User: The target is a bacterial nucleotidyltransferase domain-containing protein.

Target sequence: MTSEIKSIIEHICISEGMECSKVILFGSRARGDFDPLSDYDILIVVDGDITRHCKRTLSRKVREALAKKLIGADIIVKSTEEIKYYADKVGNVVRYALHEGIAI

Starting minibinder: QSGFEFKLDKQGNLLPQELTPLEQEFYDMLKVFLKQNPGFSLSQRKRAARKFKRAFDIVADAMQ

The two are predicted to dock like this:
Amino acid sequence: MTSEIKSIIEHICISEGMECSKVILFGSRARGDFDPLSDYDILIVVDGDITRHCKRTLSRKVREALAKKLIGADIIVKSTEEIKYYADKVGNVVRYALHEGIAI
Amino acid sequence: QSGFEFKLDKQGNLLPQELTPLEQEFYDMLKVFLKQNPGFSLSQRKRAARKFKRAFDIVADAMQ
């Protein structure tokens, strides 16, 4: 399942002209405390300077592709620079994802 | 984005519905999913139907 999710994300990043640096699974699916109906919480890290519009387009296209395979997902897109900024911010979802997440 | 909903009987079994091709595709997938999870309660079956409807809405909206 996670290899399929990663493959979908990488293909979409390529088609959008974005460099995917890392895909991090977090939340219940990463912790192992999920049920069959649990969504996947996913952080996509992209290299380079990306606009809010590009983040929304990537998030939308990934959610659409995963929905076709009945994979419910919450997608967060951050640039490498944003990761550096938020990595030590207590209470921020990025810090949470980096601390407890699994690179896939 | 329609008012389309999957219809379930009192036991949580899918009822026959007149559906568009895309709606039928998601209906069939939900039917398979429920068959693979025979231990689901009525509440869990309703939750599954809502989740599949949400997935349908995402895909249907993308086609517009």

Model: All structures and binding effects discussed here are computed, not measured.

User: The first trial pairs Phe52Trp with Val59Tyr. In the binder's second helix, Phe52 rests on target Leu70, and Val59 on target Ala67 and Lys68. What happens?

Model: The design ranks worse than the starting sequence. It has no reliably predicted placement on the target, so its contacts are unknown. One or both larger rings may fit poorly.

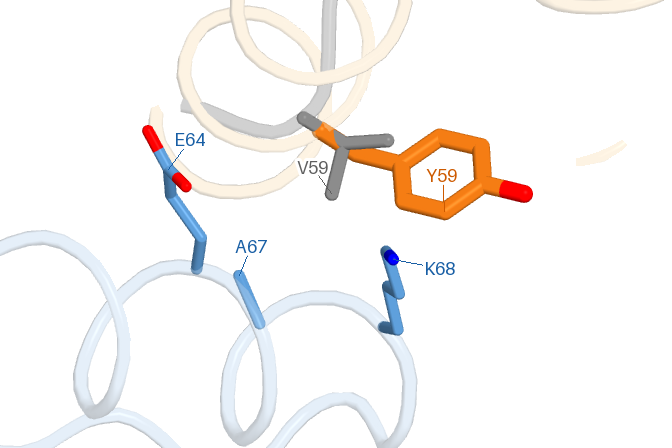
Val59Tyr near target Glu64, Ala67 and Lys68, with the old side chain gray, the new one orange and target residues blue. Dashes in these pictures mark polar contacts in a single prediction; the discussion ignores those that don't recur across predictions.

User: What about Ala55Leu? Ala55, in the same helix, only grazes target Ala67 and Leu70.

Model: This is expected to be a much stronger binder, and it becomes the parent sequence. Leu55 packs against both residues, probably filling hydrophobic space that alanine leaves open.

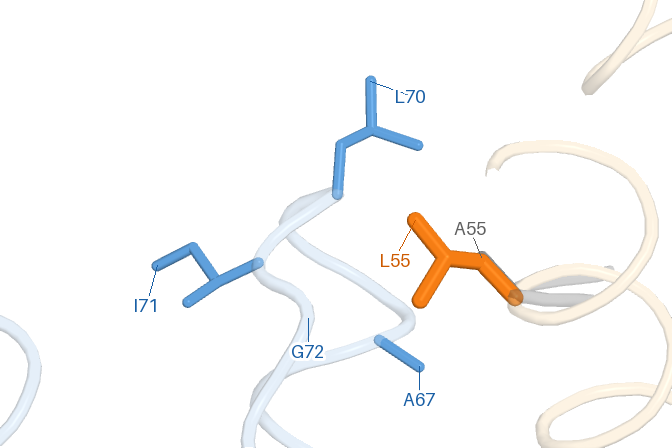
Ala55Leu beside target Ala67, Leu70, Ile71 and Gly72.

User: Next is Phe56Leu, at a neighboring position with no lasting target contact.

Model: It ranks far worse and is dropped. Leu56 also stays off the target, so the contacts don't explain the loss.

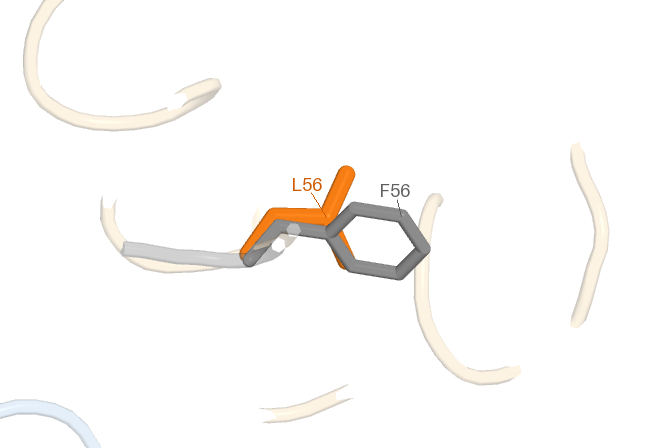
Phe56Leu, with no target residue close enough to draw.

User: And Phe56Leu together with Met29Arg? Met29, in the binder's first helix, lies against target Leu70.

Model: The pair ranks far better, and both changes join the parent sequence. Binder Arg29 still touches Leu70, while Leu56 remains off the target. Since Phe56Leu alone hurts, the gain appears to come from arginine, at least alongside Leu56, though no new contact explains it.

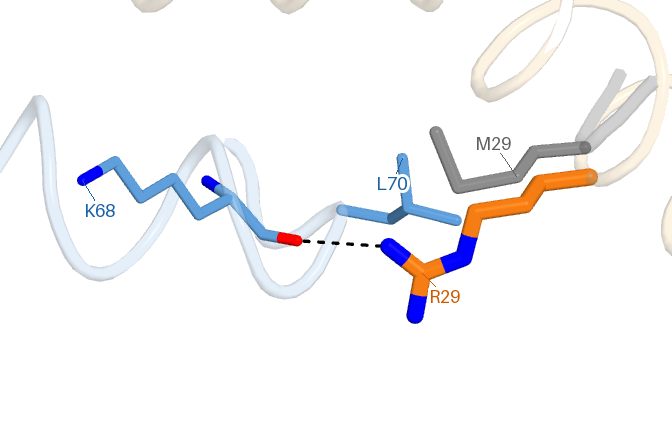
Met29Arg near target Lys68 and Leu70.

User: What does Gly3Ser do? This binder loop residue has no regular contact with the target.

Model: The ranking hardly moves, so Gly3 stays. Serine gains no contact either.

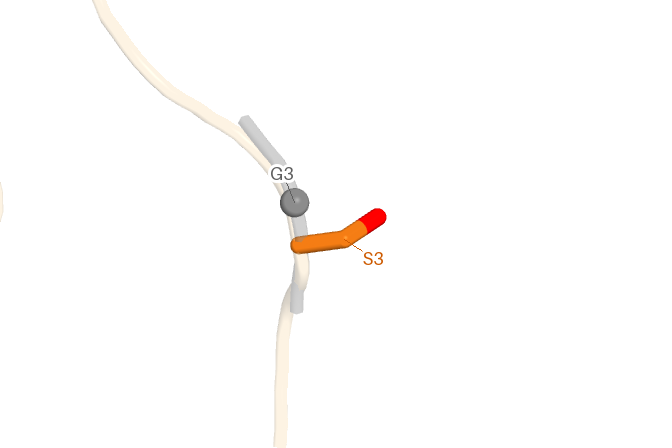
Gly3Ser, with no target residue in drawing range.

User: How about Glu23Gln, at a first-helix position that doesn't engage the target?

Model: It ranks about level with the parent sequence and isn't kept. Gln23 is also outside the interface, where this charge seems to matter little.

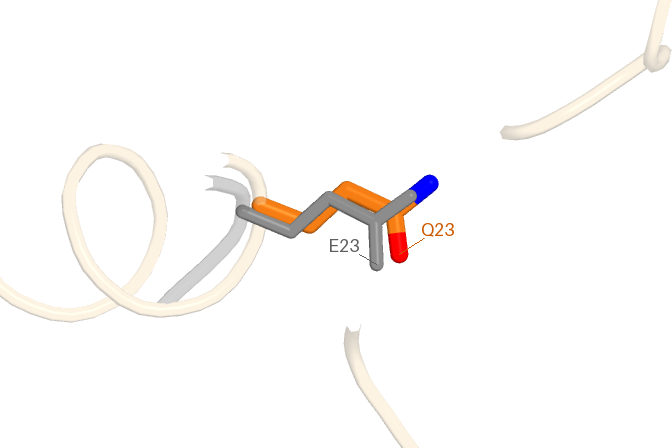
Glu23Gln, with no target residue near enough to show.

User: Now take Lys51Gln with Arg54Ala, in the second helix. Lys51 packs against target Leu37, hydrogen-bonds to its backbone and sits near the target's own, like-charged Arg29. Arg54 forms a salt bridge with target Asp39.

Model: A much weaker binder is expected. Gln51 keeps both Leu37 contacts and removes the like-charge pairing, but Ala54 loses the bridge. That loss is the likelier cause, although the changes aren't separated.

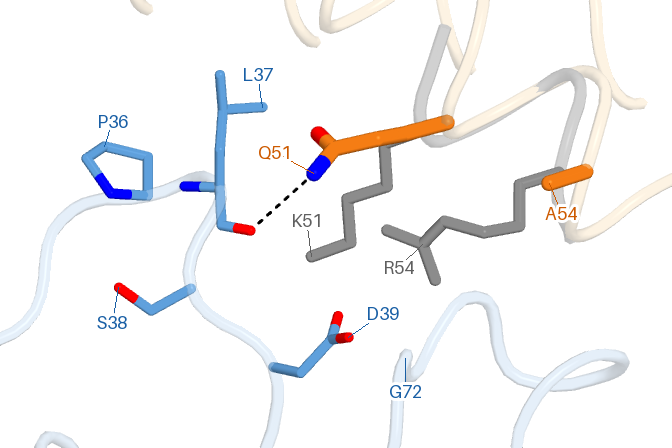
Lys51Gln and Arg54Ala near target Pro36, Leu37, Ser38, Asp39 and Gly72.

User: What of Phe33Gly with Arg47Pro? First-helix Phe33 and second-helix Arg47 both press on target Leu37, and Arg47 makes a salt bridge to target Asp35.

Model: This trial ranks far worse. Gly33 loses contact, and Pro47 gives up the bridge and only brushes Leu37, although binder Leu55 now reaches target Ile71. Besides removing contacts, glycine and proline may destabilize their helices.

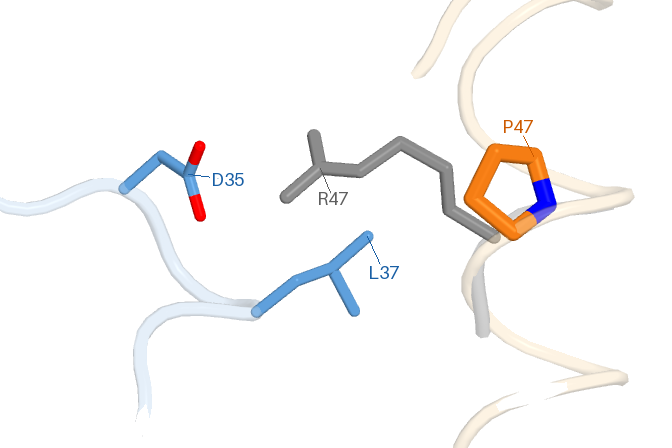
Arg47Pro beside target Asp35 and Leu37.

User: And Val32Ala? Val32 is in the first helix, without a consistent target partner.

Model: Predicted binding is essentially unchanged, and the parent sequence stands. Ala32 has no partner either, so valine's extra bulk appears dispensable.

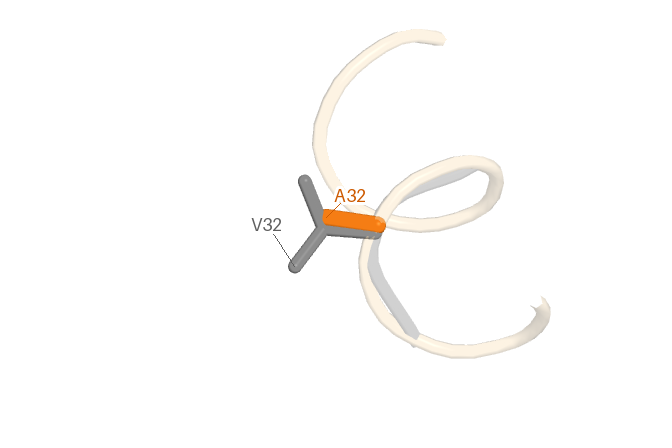
Val32Ala, with no target residue close enough to appear.

User: The next trial combines Arg54Lys and Leu55Tyr. Arg54 pairs with target Asp39, and Leu55 covers target Ala67 and Leu70.

Model: Together they rank worse. Lys54 keeps the charge but loses the salt bridge, perhaps through shorter reach. Tyr55 retains leucine's contacts, adds target Ile71 and Gly72, and hydrogen-bonds to the Gly72 backbone. Either change could be responsible.

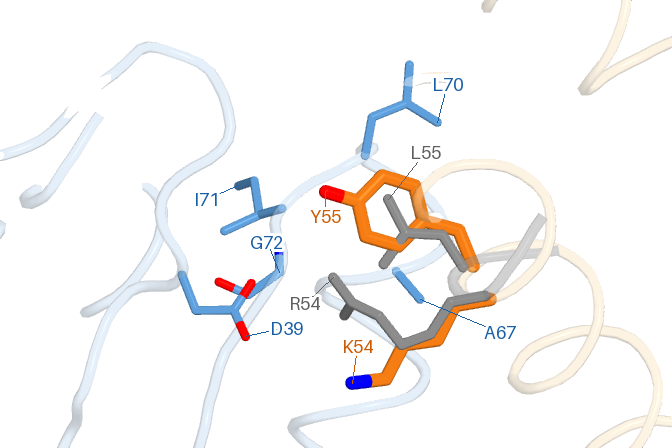
Leu55Tyr and Arg54Lys near target Asp39, Ala67, Leu70, Ile71 and Gly72.

User: What about Ala62Ser? Late in the second helix, Ala62 sits against target Glu64.

Model: It ranks about the same, so alanine remains. Ser62 keeps that contact, suggesting either small side chain fits.

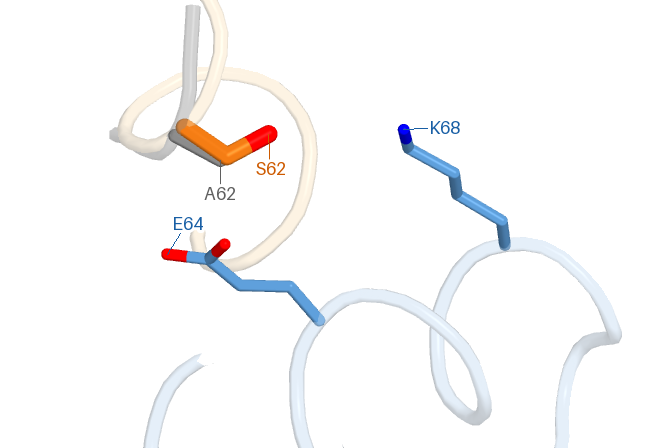
Ala62Ser beside target Glu64 and Lys68.

User: How does Leu55Tyr fare alone, replacing the leucine on target Ala67 and Leu70?

Model: It is expected to be a weaker binder. Tyrosine again keeps those contacts, reaches target Ile71 and Gly72, and makes the backbone hydrogen bond. The added contacts don't explain a decline; possibly the rigid ring fits less comfortably, or burying its hydroxyl costs more than the bond returns.

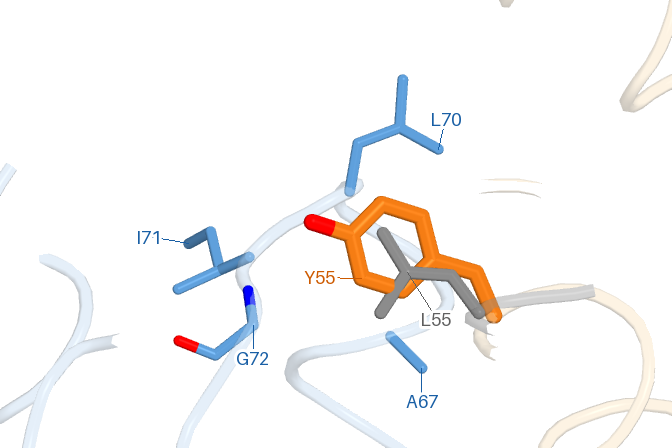
Leu55Tyr among target Ala67, Leu70, Ile71 and Gly72.

User: Then comes Arg29Trp, where the binder's arginine leans on target Leu70.

Model: That ranks far worse than the parent sequence. Trp29 still meets Leu70, so touching it is evidently not enough. Arginine's charge or flexibility may be what matters.

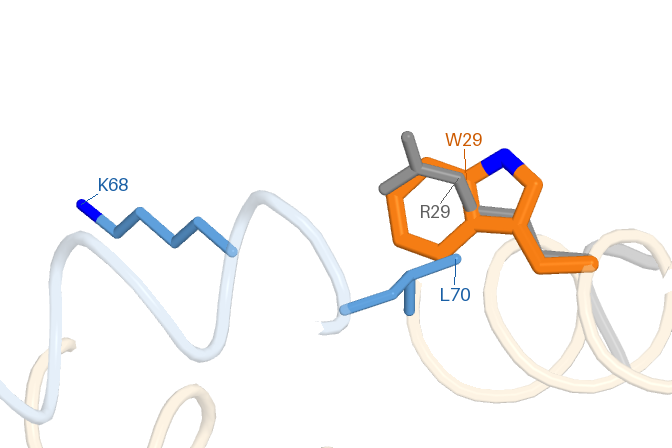
Arg29Trp near target Lys68 and Leu70.

User: And Arg29Leu with Leu55Tyr? Both binder residues touch target Leu70, and Leu55 also touches target Ala67.

Model: The prediction is a much weaker binder. Leu29 stays on Leu70, while Tyr55 contacts target Ala67, Leu70, Ile71 and Gly72, hydrogen-bonding to the Leu70 and Gly72 backbones. The drop exceeds that of Leu55Tyr alone, again suggesting a cost to replacing arginine.

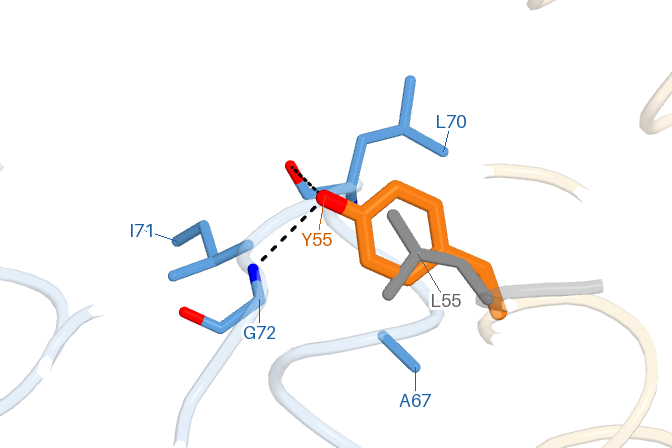
Leu55Tyr with target Ala67, Leu70, Ile71 and Gly72.

User: What happens with Phe40Gly and Ala62Tyr? Phe40, in the loop between the binder's helices, lies on target Pro36 and Leu37, and Ala62 meets target Glu64.

Model: The combination ranks worse. Gly40 loses both contacts, while Tyr62 remains against Glu64. A looser loop or an awkwardly large tyrosine could account for it.

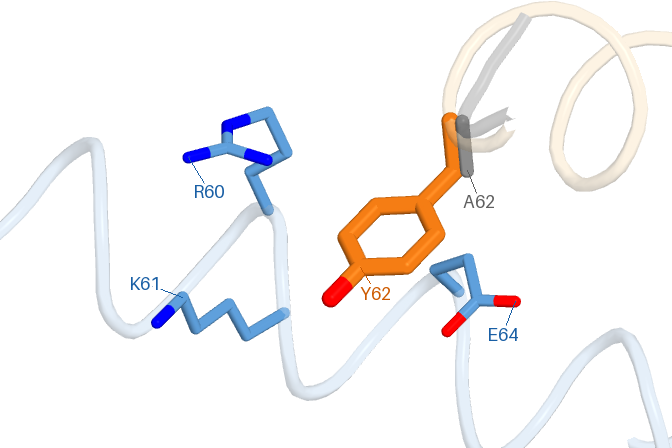
Ala62Tyr near target Arg60, Lys61 and Glu64.

User: What if Phe40Leu replaces that ring on target Pro36 and Leu37?

Model: There is little difference in rank, and Phe40 stays. Leu40 holds neither contact, so the ring's packing seems inessential. Its loss alone probably doesn't explain the previous trial.

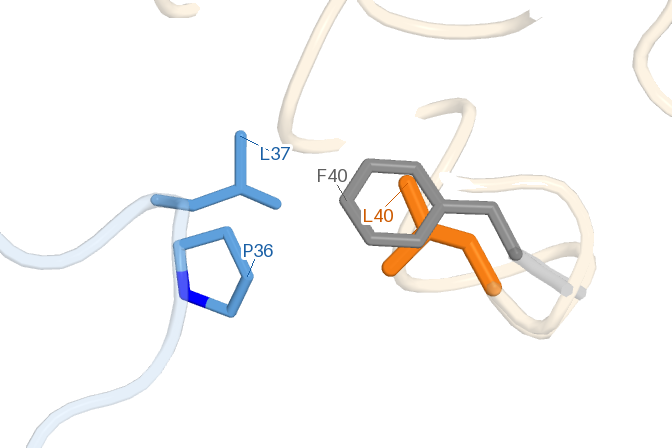
Phe40Leu beside target Pro36 and Leu37.

User: How about Phe26Asp with Arg29Leu? Both first-helix residues rest on target Leu70.

Model: This design ranks far worse. Neither replacement maintains target contact, and binder Ile58 loses target Arg63, though binder Leu55 gains target Ile71. Aspartate probably suits the hydrophobic Leu70 poorly, but its effect can't be separated from losing arginine.

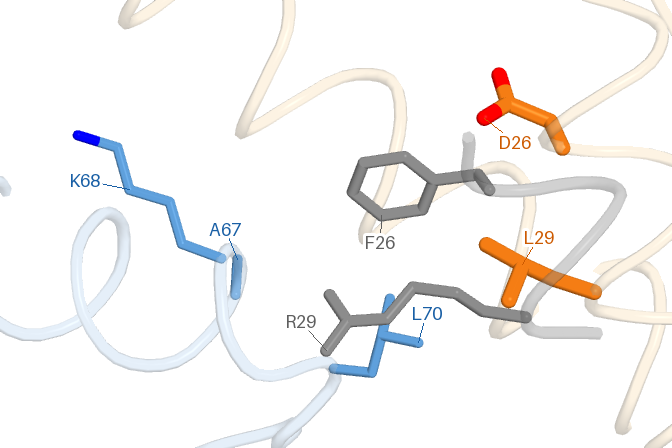
Arg29Leu and Phe26Asp near target Ala67, Lys68 and Leu70.

User: And Asn37Leu with Arg54Tyr? Binder loop residue Asn37 just skims target Pro36, and Arg54 bridges to target Asp39.

Model: It is expected to bind much more weakly. The binder's new Leu37 settles against Pro36, but Tyr54 has no stable target contact, and binder Ile58 loses target Arg63. The missing salt bridge is a plausible cause, though not isolated.

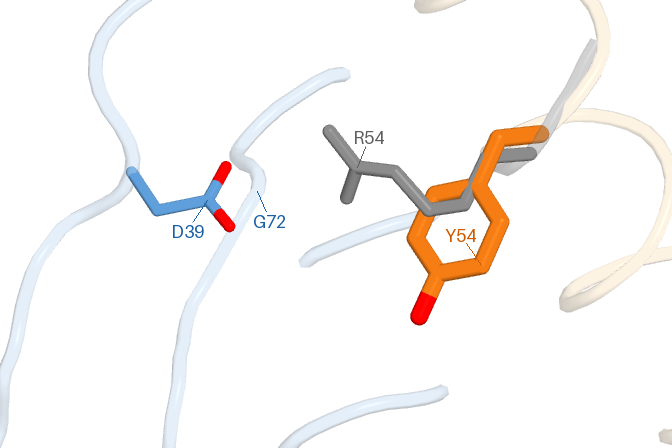
Arg54Tyr near target Asp39 and Gly72.

User: Which design is best overall, and what does this target want from a binder?

Model: The best carries Met29Arg, Ala55Leu and Phe56Leu. It ranks far better than the start, with a confidently predicted interface.

Final sequence: QSGFEFKLDKQGNLLPQELTPLEQEFYDRLKVFLKQNPGFSLSQRKRAARKFKRLLDIVADAMQ

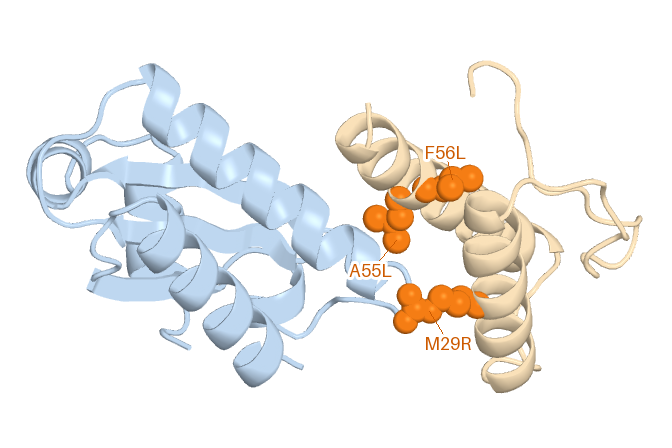
The final complex, with the target pale blue, the binder pale orange and side chains that differ from the start as orange spheres.

Around target Leu70, the predictions favor packing from binder Phe26, Arg29, Phe52 and Leu55. Leucine at binder position 55 outranks both alanine and tyrosine, despite tyrosine's extra contacts. At position 29, arginine is favored over the hydrophobic alternatives tried.

At the target loop from Asp35 to Asp39, the favored design surrounds target Leu37 with binder Phe33, Arg47, Ala48 and Lys51, and forms salt bridges from Arg47 to Asp35 and Arg54 to Asp39. Every design replacing either arginine ranks lower, though each carries a second change. Binder Ile58, Val59 and Ala62 add compact side chains along the target helix from Arg63 to Lys68.

The predictions tolerate the single changes tried at binder positions 3, 23, 32, 40 and 62. They disfavor Phe56Leu without Arg29, and combinations that enlarge positions 52 and 59, put glycine and proline into the helices, or place aspartate at position 26.